Substitutions in a minibinder against biotin carboxyl carrier protein

The target is the biotin carboxyl carrier protein of acetyl-CoA carboxylase from Secundilactobacillus.

Target sequence: METSEMQAIMQLMAENGISKLKYQQKDETLELTRESTTPEVQPVANTSVQPAQANTAASTAQTINAKFVGTFYTSGNPDDDPFVKVGDTVKAGQTVAVIEAMKMMNNVVAPQDGRITKVLAANEDLVEFDQPLFEFESL

Starting binder sequence: SYRVERLIRELERIIRELKRAPRGRRLLYLLKAMIAYKKLKARYVEEVYRAGPRAKSEEMREYFRETKRLKEEIDREANQ

The predicted pose of the binder on its target:
């Protein structure tokens, strides 16, 4: 990457309040860090809002749905691990994600004890009201 | 809304540039695309909350679908 392009990238990051940019290709990783908090992460495995089965509503799985329109985040900070991953056990009231709307952060919480079986939205996705975000099964 | 539609078209333009960018310039265009996507999300969310009950209009649902599709396209380009 040319030095002039690096400077253009750093300038765009500064102008837009971006503190961290991580870019990863097969044999190559580039990470740029500043003081802002706009993470760039790889896509998550589950990218469709249309469940595989469409889900399967026929399944006995329960879902945790968005209560706000906004940006879905899997962690509270860009450098942190996700709040939960597939296979994790959660307790009622436990934060499993955050939705940012209008500069306000809104916790997404598990409605009851259970185990996460799918993550249905990707980090930084736009989500709409009532969109399923997680599937889980009761314990 | 016209402002959401304008941002959608801007992001589409940037993605076209990303698809034809030389390898040494792809990171710059990926960054531009993510910046435009962030602006688009923010504007869409603003329109939803400004519109209130009307946020369920077919126009707003179309903008939601287009915004999701464009993000998927950015992700595909990032994984090349």
């Amino acid at each position: 990457m040319e030095t002039s392009e690096m400077q253009a990238i750093m300038q765009l990051m500064a102008e837009n309040g971006i503190s961290k940019l991580k870019y990863q290709q097969k044999d190559e990783t580039l990470e740029l860090t500043r003081e802002s908090t706009t993470p760039e992460v790889q896509p998550v495995a589950n990218t469709s809002v249309q469940p595989a089965q469409a889900n399967t509503a026929a399944s006995t799985a329960q879902t945790i749905n968005a209560k706000f329109v906004g940006t879905f985040y899997t962690s509270g900070n860009p450098d942190d691990d996700p709040f939960v991953k597939v296979g994790d056990t959660v307790k009622a009231g436990q934060t499993v994600a955050v939705i940012e709307a209008m500069k306000m952060m809104n916790n997404v919480v598990a409605p009851q004890d259970g185990r996460i079986t799918k993550v249905l939205a990707a980090n930084e996705d736009l989500v709409e009201f009532d969109q399923p975000l997680f599937e889980f099964e009761s314990l | 809304s016209y402002r959401v539609e304008r941002l959608i078209r801007e992001l589409e333009r940037i993605i076209r540039e990303l698809k034809r960018a030389p390898r040494g310039r792809r990171l710059l265009y990926l960054l531009k695309a993510m910046i435009a996507y962030k602006k688009l999300k923010a504007r869409y969310v603003e329109e939803v909350y400004r519109a209130g009950p009307r946020a369920k209009s077919e126009e707003m649902r179309e903008y939601f679908r287009e915004t999701k599709r464009l993000k998927e396209e950015i992700d595909r380009e990032a994984n090349q």

Every structure and outcome here is a prediction from a modeled interface, not a measurement.

What does p.Lys38Arg + p.Lys41Arg do in helix 2 of the starting binder? The variant ranks better and becomes the parent sequence, the design on which variants are built and against which they are judged. Lys38 only grazes target Asn16, whereas Arg38 forms a salt bridge with target Glu124. Arg41 keeps the lysine's contacts with target Leu126 and the Glu124 backbone, adding a hydrogen bond to Thr71 and a salt bridge to Glu124. Arginine's broad, charged tip can reach several partners, which probably helps, though the two substitutions share the credit.

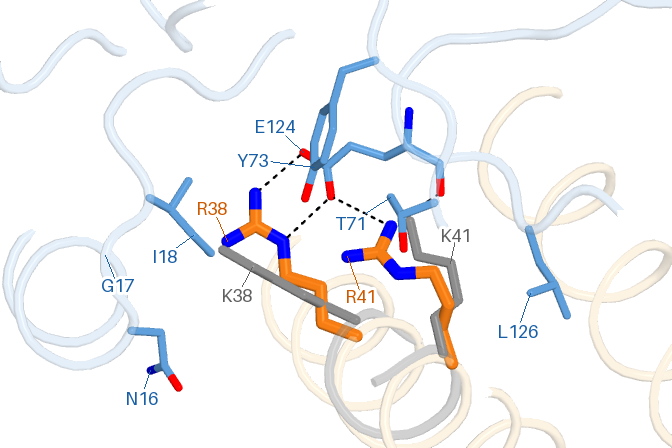
Binder p.Lys38Arg + p.Lys41Arg, with old side chains in gray, new ones in orange, and target residues including Thr71, Glu124 and Leu126 in blue. Dashes in these pictures mark polar contacts in a single prediction; the discussion ignores those that don't recur across predictions.

How does p.Asp75Glu fare in binder helix 3? It ranks about the same, so the parent sequence stays. Either acid lies near the negative charge of target Asp125, and lengthening the side chain leaves that mismatch in place. A salt bridge appears between binder Lys68 and target Asp125 without any evident net benefit.

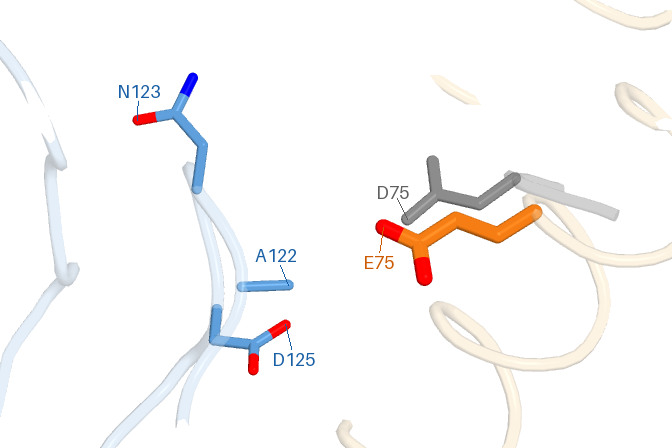
Binder p.Asp75Glu beside target Ala122, Asn123 and Asp125.

What follows from p.Arg41Lys + p.Phe64Arg? The variant is far inferior by the score and is dropped. It cannot be placed reliably on the target, so its contacts are unknown. In the parent sequence, Phe64 of helix 3 rests against target Leu126, Val127 and Glu128. Since the starting binder docks with Lys41, trading this aromatic ring for a charge is the likelier cause, but it is not tested alone.

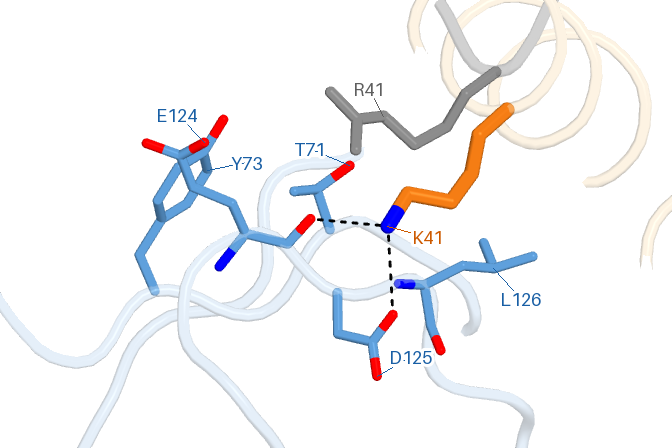
Binder p.Arg41Lys with target Thr71, Glu124 and Leu126.

Where does p.Leu31Val + p.Arg41Pro rank? It ranks far worse, yields no trustworthy complex, and is set aside. Valine shortens a side chain that touches target Ile9, Leu12 and Leu21. Proline removes the arginine's bonds to target Thr71 and Glu124 and, lacking a backbone NH, may also distort helix 2.

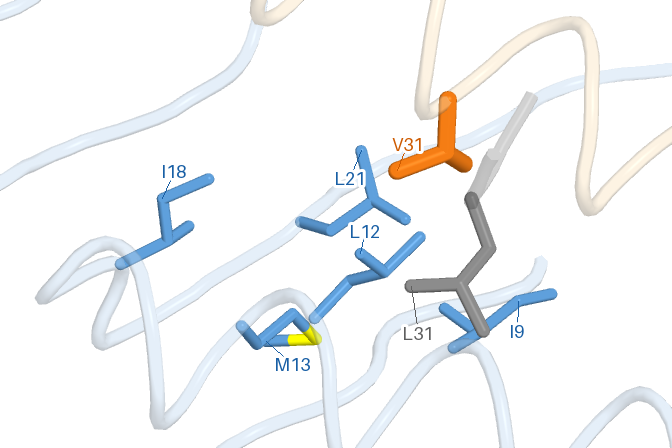
Binder p.Leu31Val among target Ile9, Leu12 and Leu21.

Does p.Ala78Ser, near the end of helix 3, change the ranking? The variant is about level with the parent sequence and is not adopted. Ala78 brushes target Tyr23 and Gln24, while Ser78 makes a hydrogen bond with Gln24. That bond joins the two backbones, so it makes no use of the new hydroxyl.

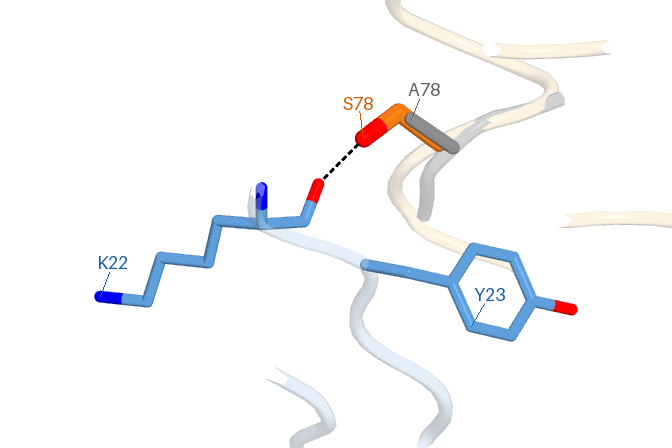
Binder p.Ala78Ser near target Lys22 and Tyr23.

What is the effect of p.Leu28Pro + p.Phe64Tyr? The pair is inferior by the score and is left behind. Pro28 retains the leucine's contact with target Ile9 and also reaches Glu5. Tyr64 preserves the ring's packing and adds a hydrogen bond to target Gln131. These gains do not explain the decline; proline may strain helix 2, or the hydroxyl may be costly to remove from water.

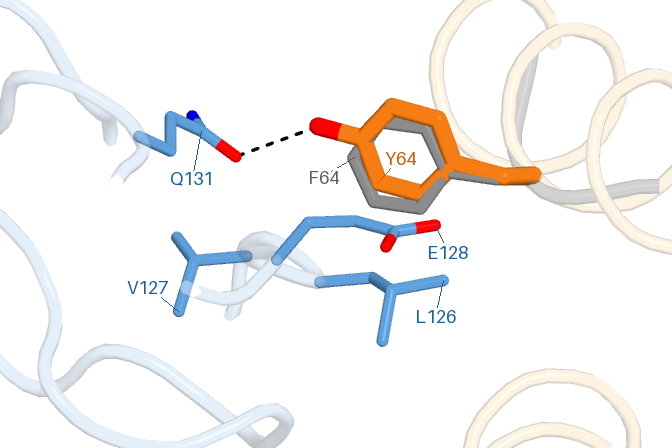
Binder p.Phe64Tyr with target Leu126, Val127, Glu128 and Gln131.

How does p.Leu30Met + p.Val45Ile, both in helix 2, compare? It is superior by the score and becomes the parent sequence. Val45 only skims the target, whereas Ile45, larger by one carbon, settles against target Gly70, Ala101 and Leu126. Binder Met30 has less contact with target Tyr23 than the leucine does. Better filling of the nonpolar space around position 45 is a plausible explanation, although neither substitution is isolated.

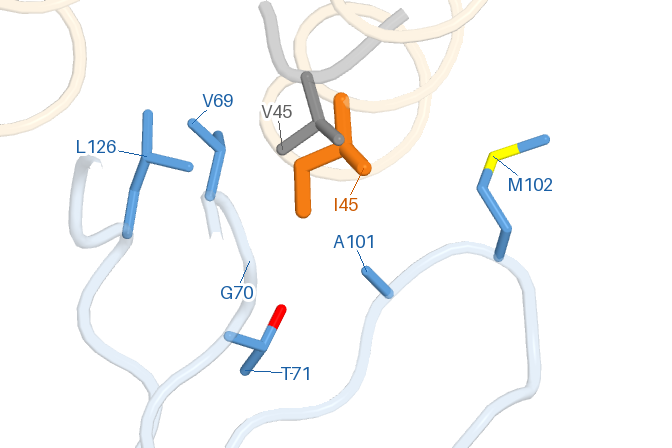
Binder p.Val45Ile amid target Val69, Gly70, Ala101 and Leu126.

What happens with p.Leu27Phe + p.Arg41His? This variant ranks far worse and is discarded. Phe27 touches the same target residues as the leucine, including Met1, Ile9 and Tyr23. His41 still meets target Thr71 and Leu126 but loses the salt bridge and backbone hydrogen bond to Glu124. Binder Tyr37 and Lys71 also lose hydrogen bonds to the target backbone. Histidine, shorter and mostly neutral, seems unable to sustain the network around arginine.

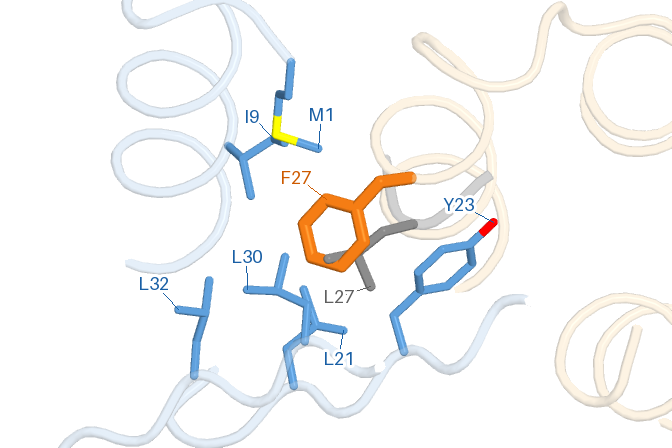
Binder p.Leu27Phe with target Met1, Ile9, Leu21 and Tyr23.

And p.Leu27Ile + p.Arg38Ser? It is far inferior by the score, so the parent sequence stands. No dependable docking emerges. Isoleucine reshapes a side chain lying against target Ile9, Leu21 and Tyr23, and serine cannot replace the salt bridge from Arg38 to target Glu124. Either change could contribute.

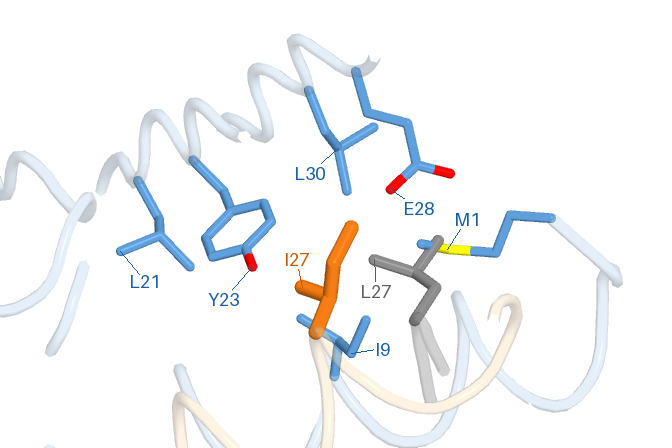
Binder p.Leu27Ile near target Ile9, Leu21 and Tyr23.

What does p.Tyr49Arg do in helix 2? It ranks far worse, and tyrosine stays. Tyr49 forms a hydrogen bond to the backbone of target Val69 and lies against Val69, Ala101 and Met102. Arg49 keeps only the Met102 contact, and a new contact between binder Arg26 and target Tyr23 does not compensate. This largely nonpolar patch appears to suit a ring with a hydroxyl much better than a flexible, charged chain.

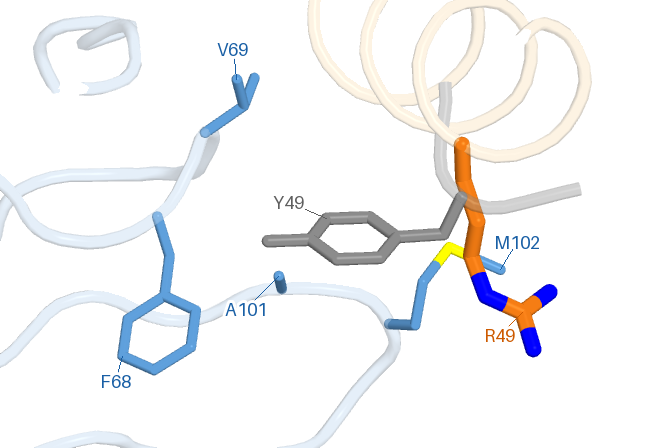
Binder p.Tyr49Arg beside target Phe68, Val69, Ala101 and Met102.

How does the binder respond to p.Leu31Arg? The variant ranks better and is carried forward as the parent sequence. Leu31 nestles against target Ile9, Leu12 and Leu21, but Arg31 has no lasting target partner. The binder shifts, its Arg25 losing a salt bridge to target Glu5 and its Leu27 leaving target Met1 and Ile9. Lost contacts alone do not explain the gain. Perhaps contact with the target's N-terminal region is dispensable, and releasing it lets the rest of the interface sit better.

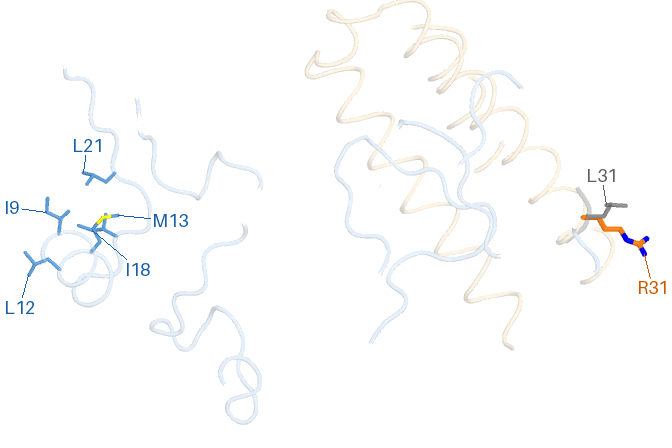
Binder p.Leu31Arg with target Ile9, Leu12, Ile18 and Leu21.

What comes of p.Arg41His + p.Phe64His? The result is far inferior by the score and is not kept. Its position on the target is too uncertain to read contacts from. Both original side chains touch target Leu126, so the pair may weaken packing there while also removing the positive charge facing target Glu124.

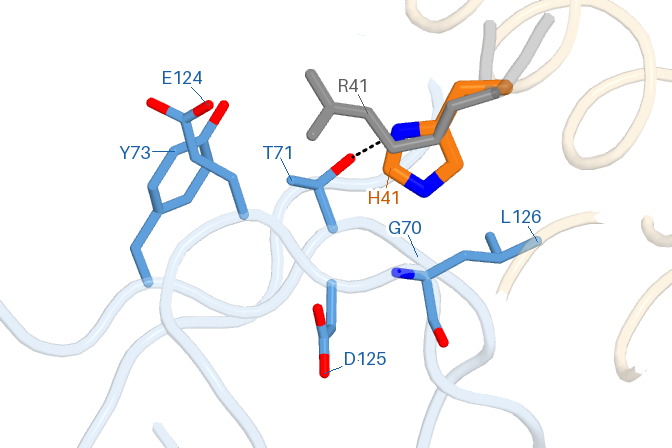
Binder p.Arg41His near target Thr71, Glu124 and Leu126.

Where does p.Tyr44Trp + p.Asp75Tyr stand? It ranks far worse, leaving the parent sequence unchanged. In helix 2, Trp44 keeps the tyrosine's contact with target Leu126 and adds Val69. Tyr75 removes the like charge near target Asp125 and touches target Asn16. However, the binder shifts and its Tyr37 loses the hydrogen bond to the target Leu126 backbone. Extra bulk at either position may be displacing the helices.

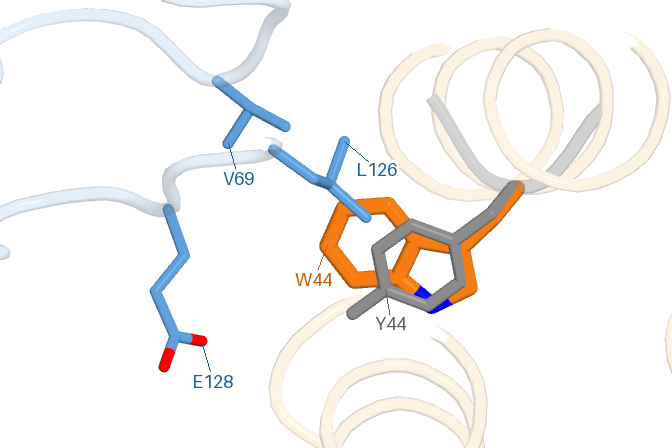
Binder p.Tyr44Trp with target Val69, Leu126 and Glu128, the old binder superimposed on the new pose.

How does p.Lys71Leu fare in helix 3? By the score it is far inferior, and lysine is retained. Lys71 donates a hydrogen bond to the backbone of target Asn123, lies along Glu124 and forms a salt bridge with Asp125. Leu71 makes no consistent contact, and the binder docks differently. A long, positive side chain at this acidic edge probably helps set the binder's orientation.

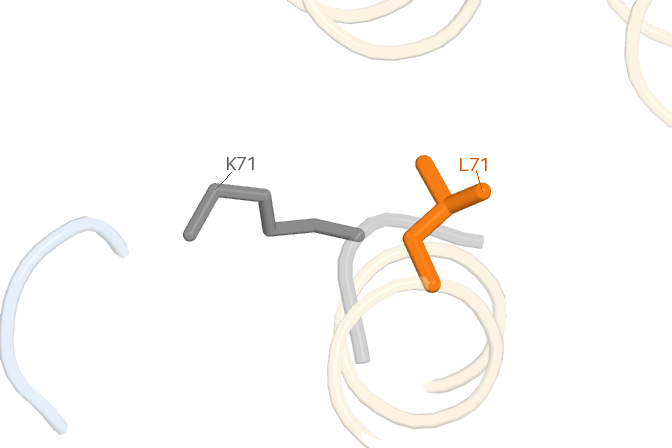
Binder p.Lys71Leu, the old binder superimposed on the new pose, with no target residue close enough to draw.

What about p.Thr67Glu, a turn earlier in the same helix? It ranks far worse and is rejected. Both side chains touch target Leu126, but with glutamate the binder moves. Its Arg41 loses the salt bridge to target Glu124, and its Lys71 loses contacts with target Asn123 and Glu124. The added negative charge may be repelled by this acidic stretch or may distract the binder's own basic residues.

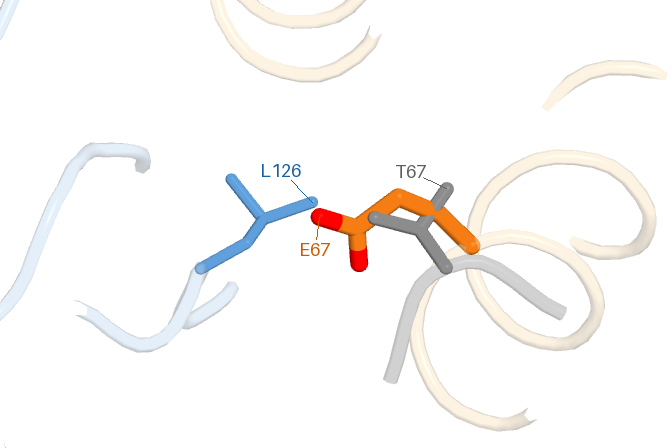
Binder p.Thr67Glu beside target Leu126.

What does p.Arg41Glu + p.Tyr44Phe bring? The variant is far inferior by the score and goes no further. Phe44 still meets target Leu126, and Glu41 still bonds to target Thr71, but the arginine's contacts with Glu124 and Leu126 vanish. The binder shifts, and its Tyr37 and Lys71 lose their bonds to the target backbone. Charge reversal is the likely cause; as with histidine, reaching Thr71 appears insufficient.

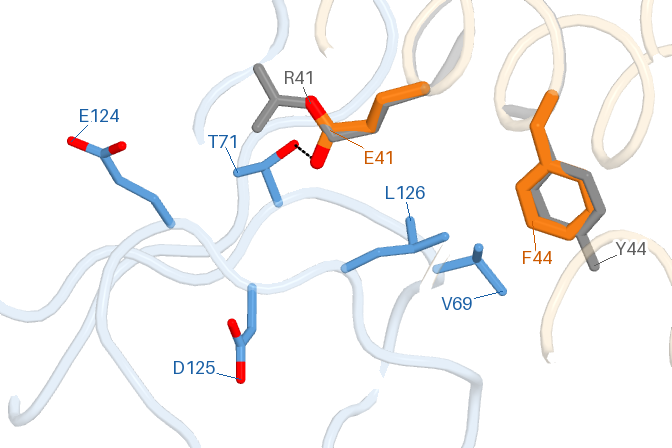
Binder p.Arg41Glu + p.Tyr44Phe with target Thr71, Glu124 and Leu126, the old binder superimposed on the new pose.

How does p.Met34Leu + p.Phe64Tyr compare? It ranks far worse, and neither substitution is kept. Met34 in helix 2 lightly touches target Glu124, while Leu34 has no stable partner. Tyr64 again adds a hydrogen bond to target Gln131, and binder Tyr49 gains contact with target Ile9. The contacts offer little explanation. Both variants containing Tyr64 rank worse, which casts suspicion on it, but each carries another substitution.

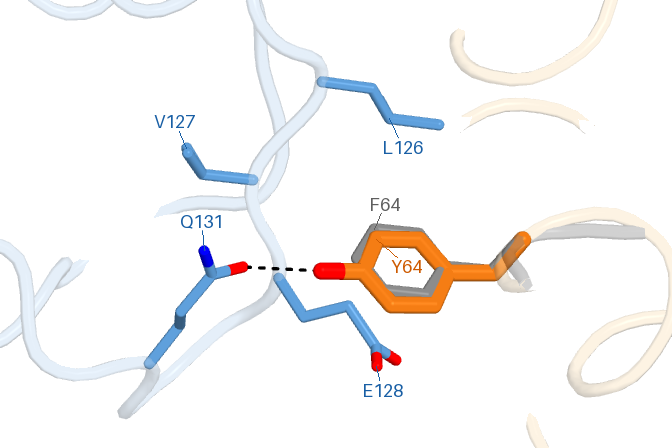
Binder p.Phe64Tyr with target Leu126, Glu128 and Gln131, the old binder superimposed on the new pose.

What is the effect of p.Arg38Asn? It is inferior by the score, so arginine stays. The shorter, neutral asparagine hardly reaches target Glu124, and the salt bridge disappears. Binder Arg41 loses its own salt bridge to Glu124 as well, suggesting that the neighboring arginines work together to hold this glutamate.

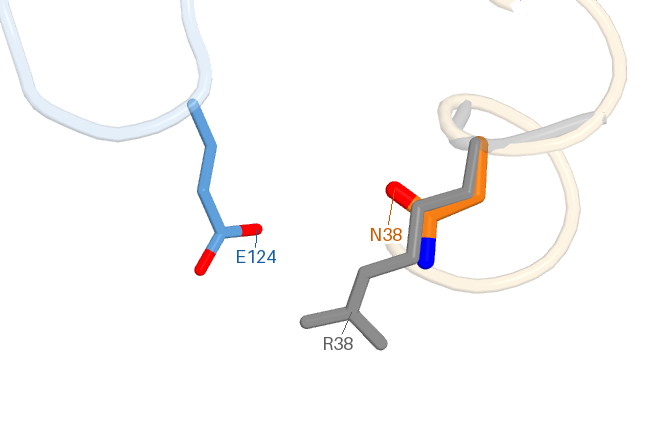
Binder p.Arg38Asn beside target Glu124.

The best design overall carries p.Leu30Met + p.Leu31Arg + p.Lys38Arg + p.Lys41Arg + p.Val45Ile. It ranks far better than the starting binder, and its interface is predicted with confidence.

Final binder sequence: SYRVERLIRELERIIRELKRAPRGRRLLYMRKAMIAYRKLRARYIEEVYRAGPRAKSEEMREYFRETKRLKEEIDREANQ

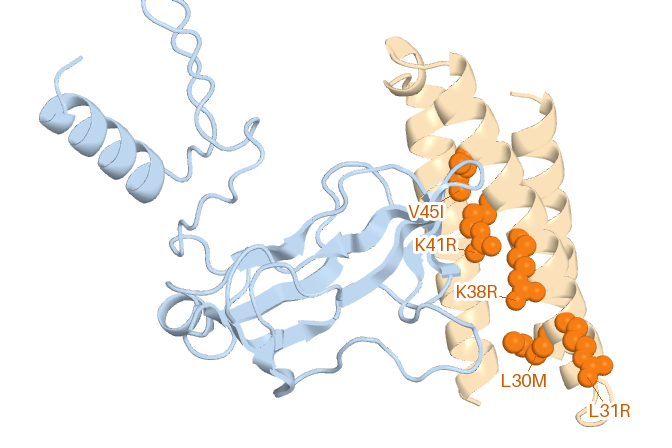
The whole final complex, with the target in pale blue, the binder in pale orange and side chains that differ from the start as orange spheres.

The predictions favor a binder that meets target Glu124 and Asp125 with long, positive side chains. Binder Arg38 and Arg41 pair with the glutamate, Arg41 also reaching target Thr71, while binder Lys71 pairs with the aspartate. Binder Tyr37, Arg41 and Lys71 add hydrogen bonds to the target backbone from Asn123 to Leu126.

Beside this polar network, they favor close, uncharged packing. Binder Tyr44, Ile45, Phe64 and Thr67 surround target Leu126, and binder Ile45, Val48 and Tyr49 cover the patch formed by target Val69, Gly70, Ala101 and Met102. Tyr49 supplies both a ring and a hydrogen bond there. Hydrophobic contact from binder position 31 to the target's N-terminal region appears unnecessary.

The predictions argue against removing positive charge at binder positions 38, 41 or 71, placing an acid at 67, or trading the ring at 49 for arginine. With less certainty, because the substitutions come in pairs, they also disfavor proline in helix 2, replacing Phe64, and adding bulk at 44 and 75. An extra contact is expected to be worth little if it unsettles the network around target Glu124 and Leu126.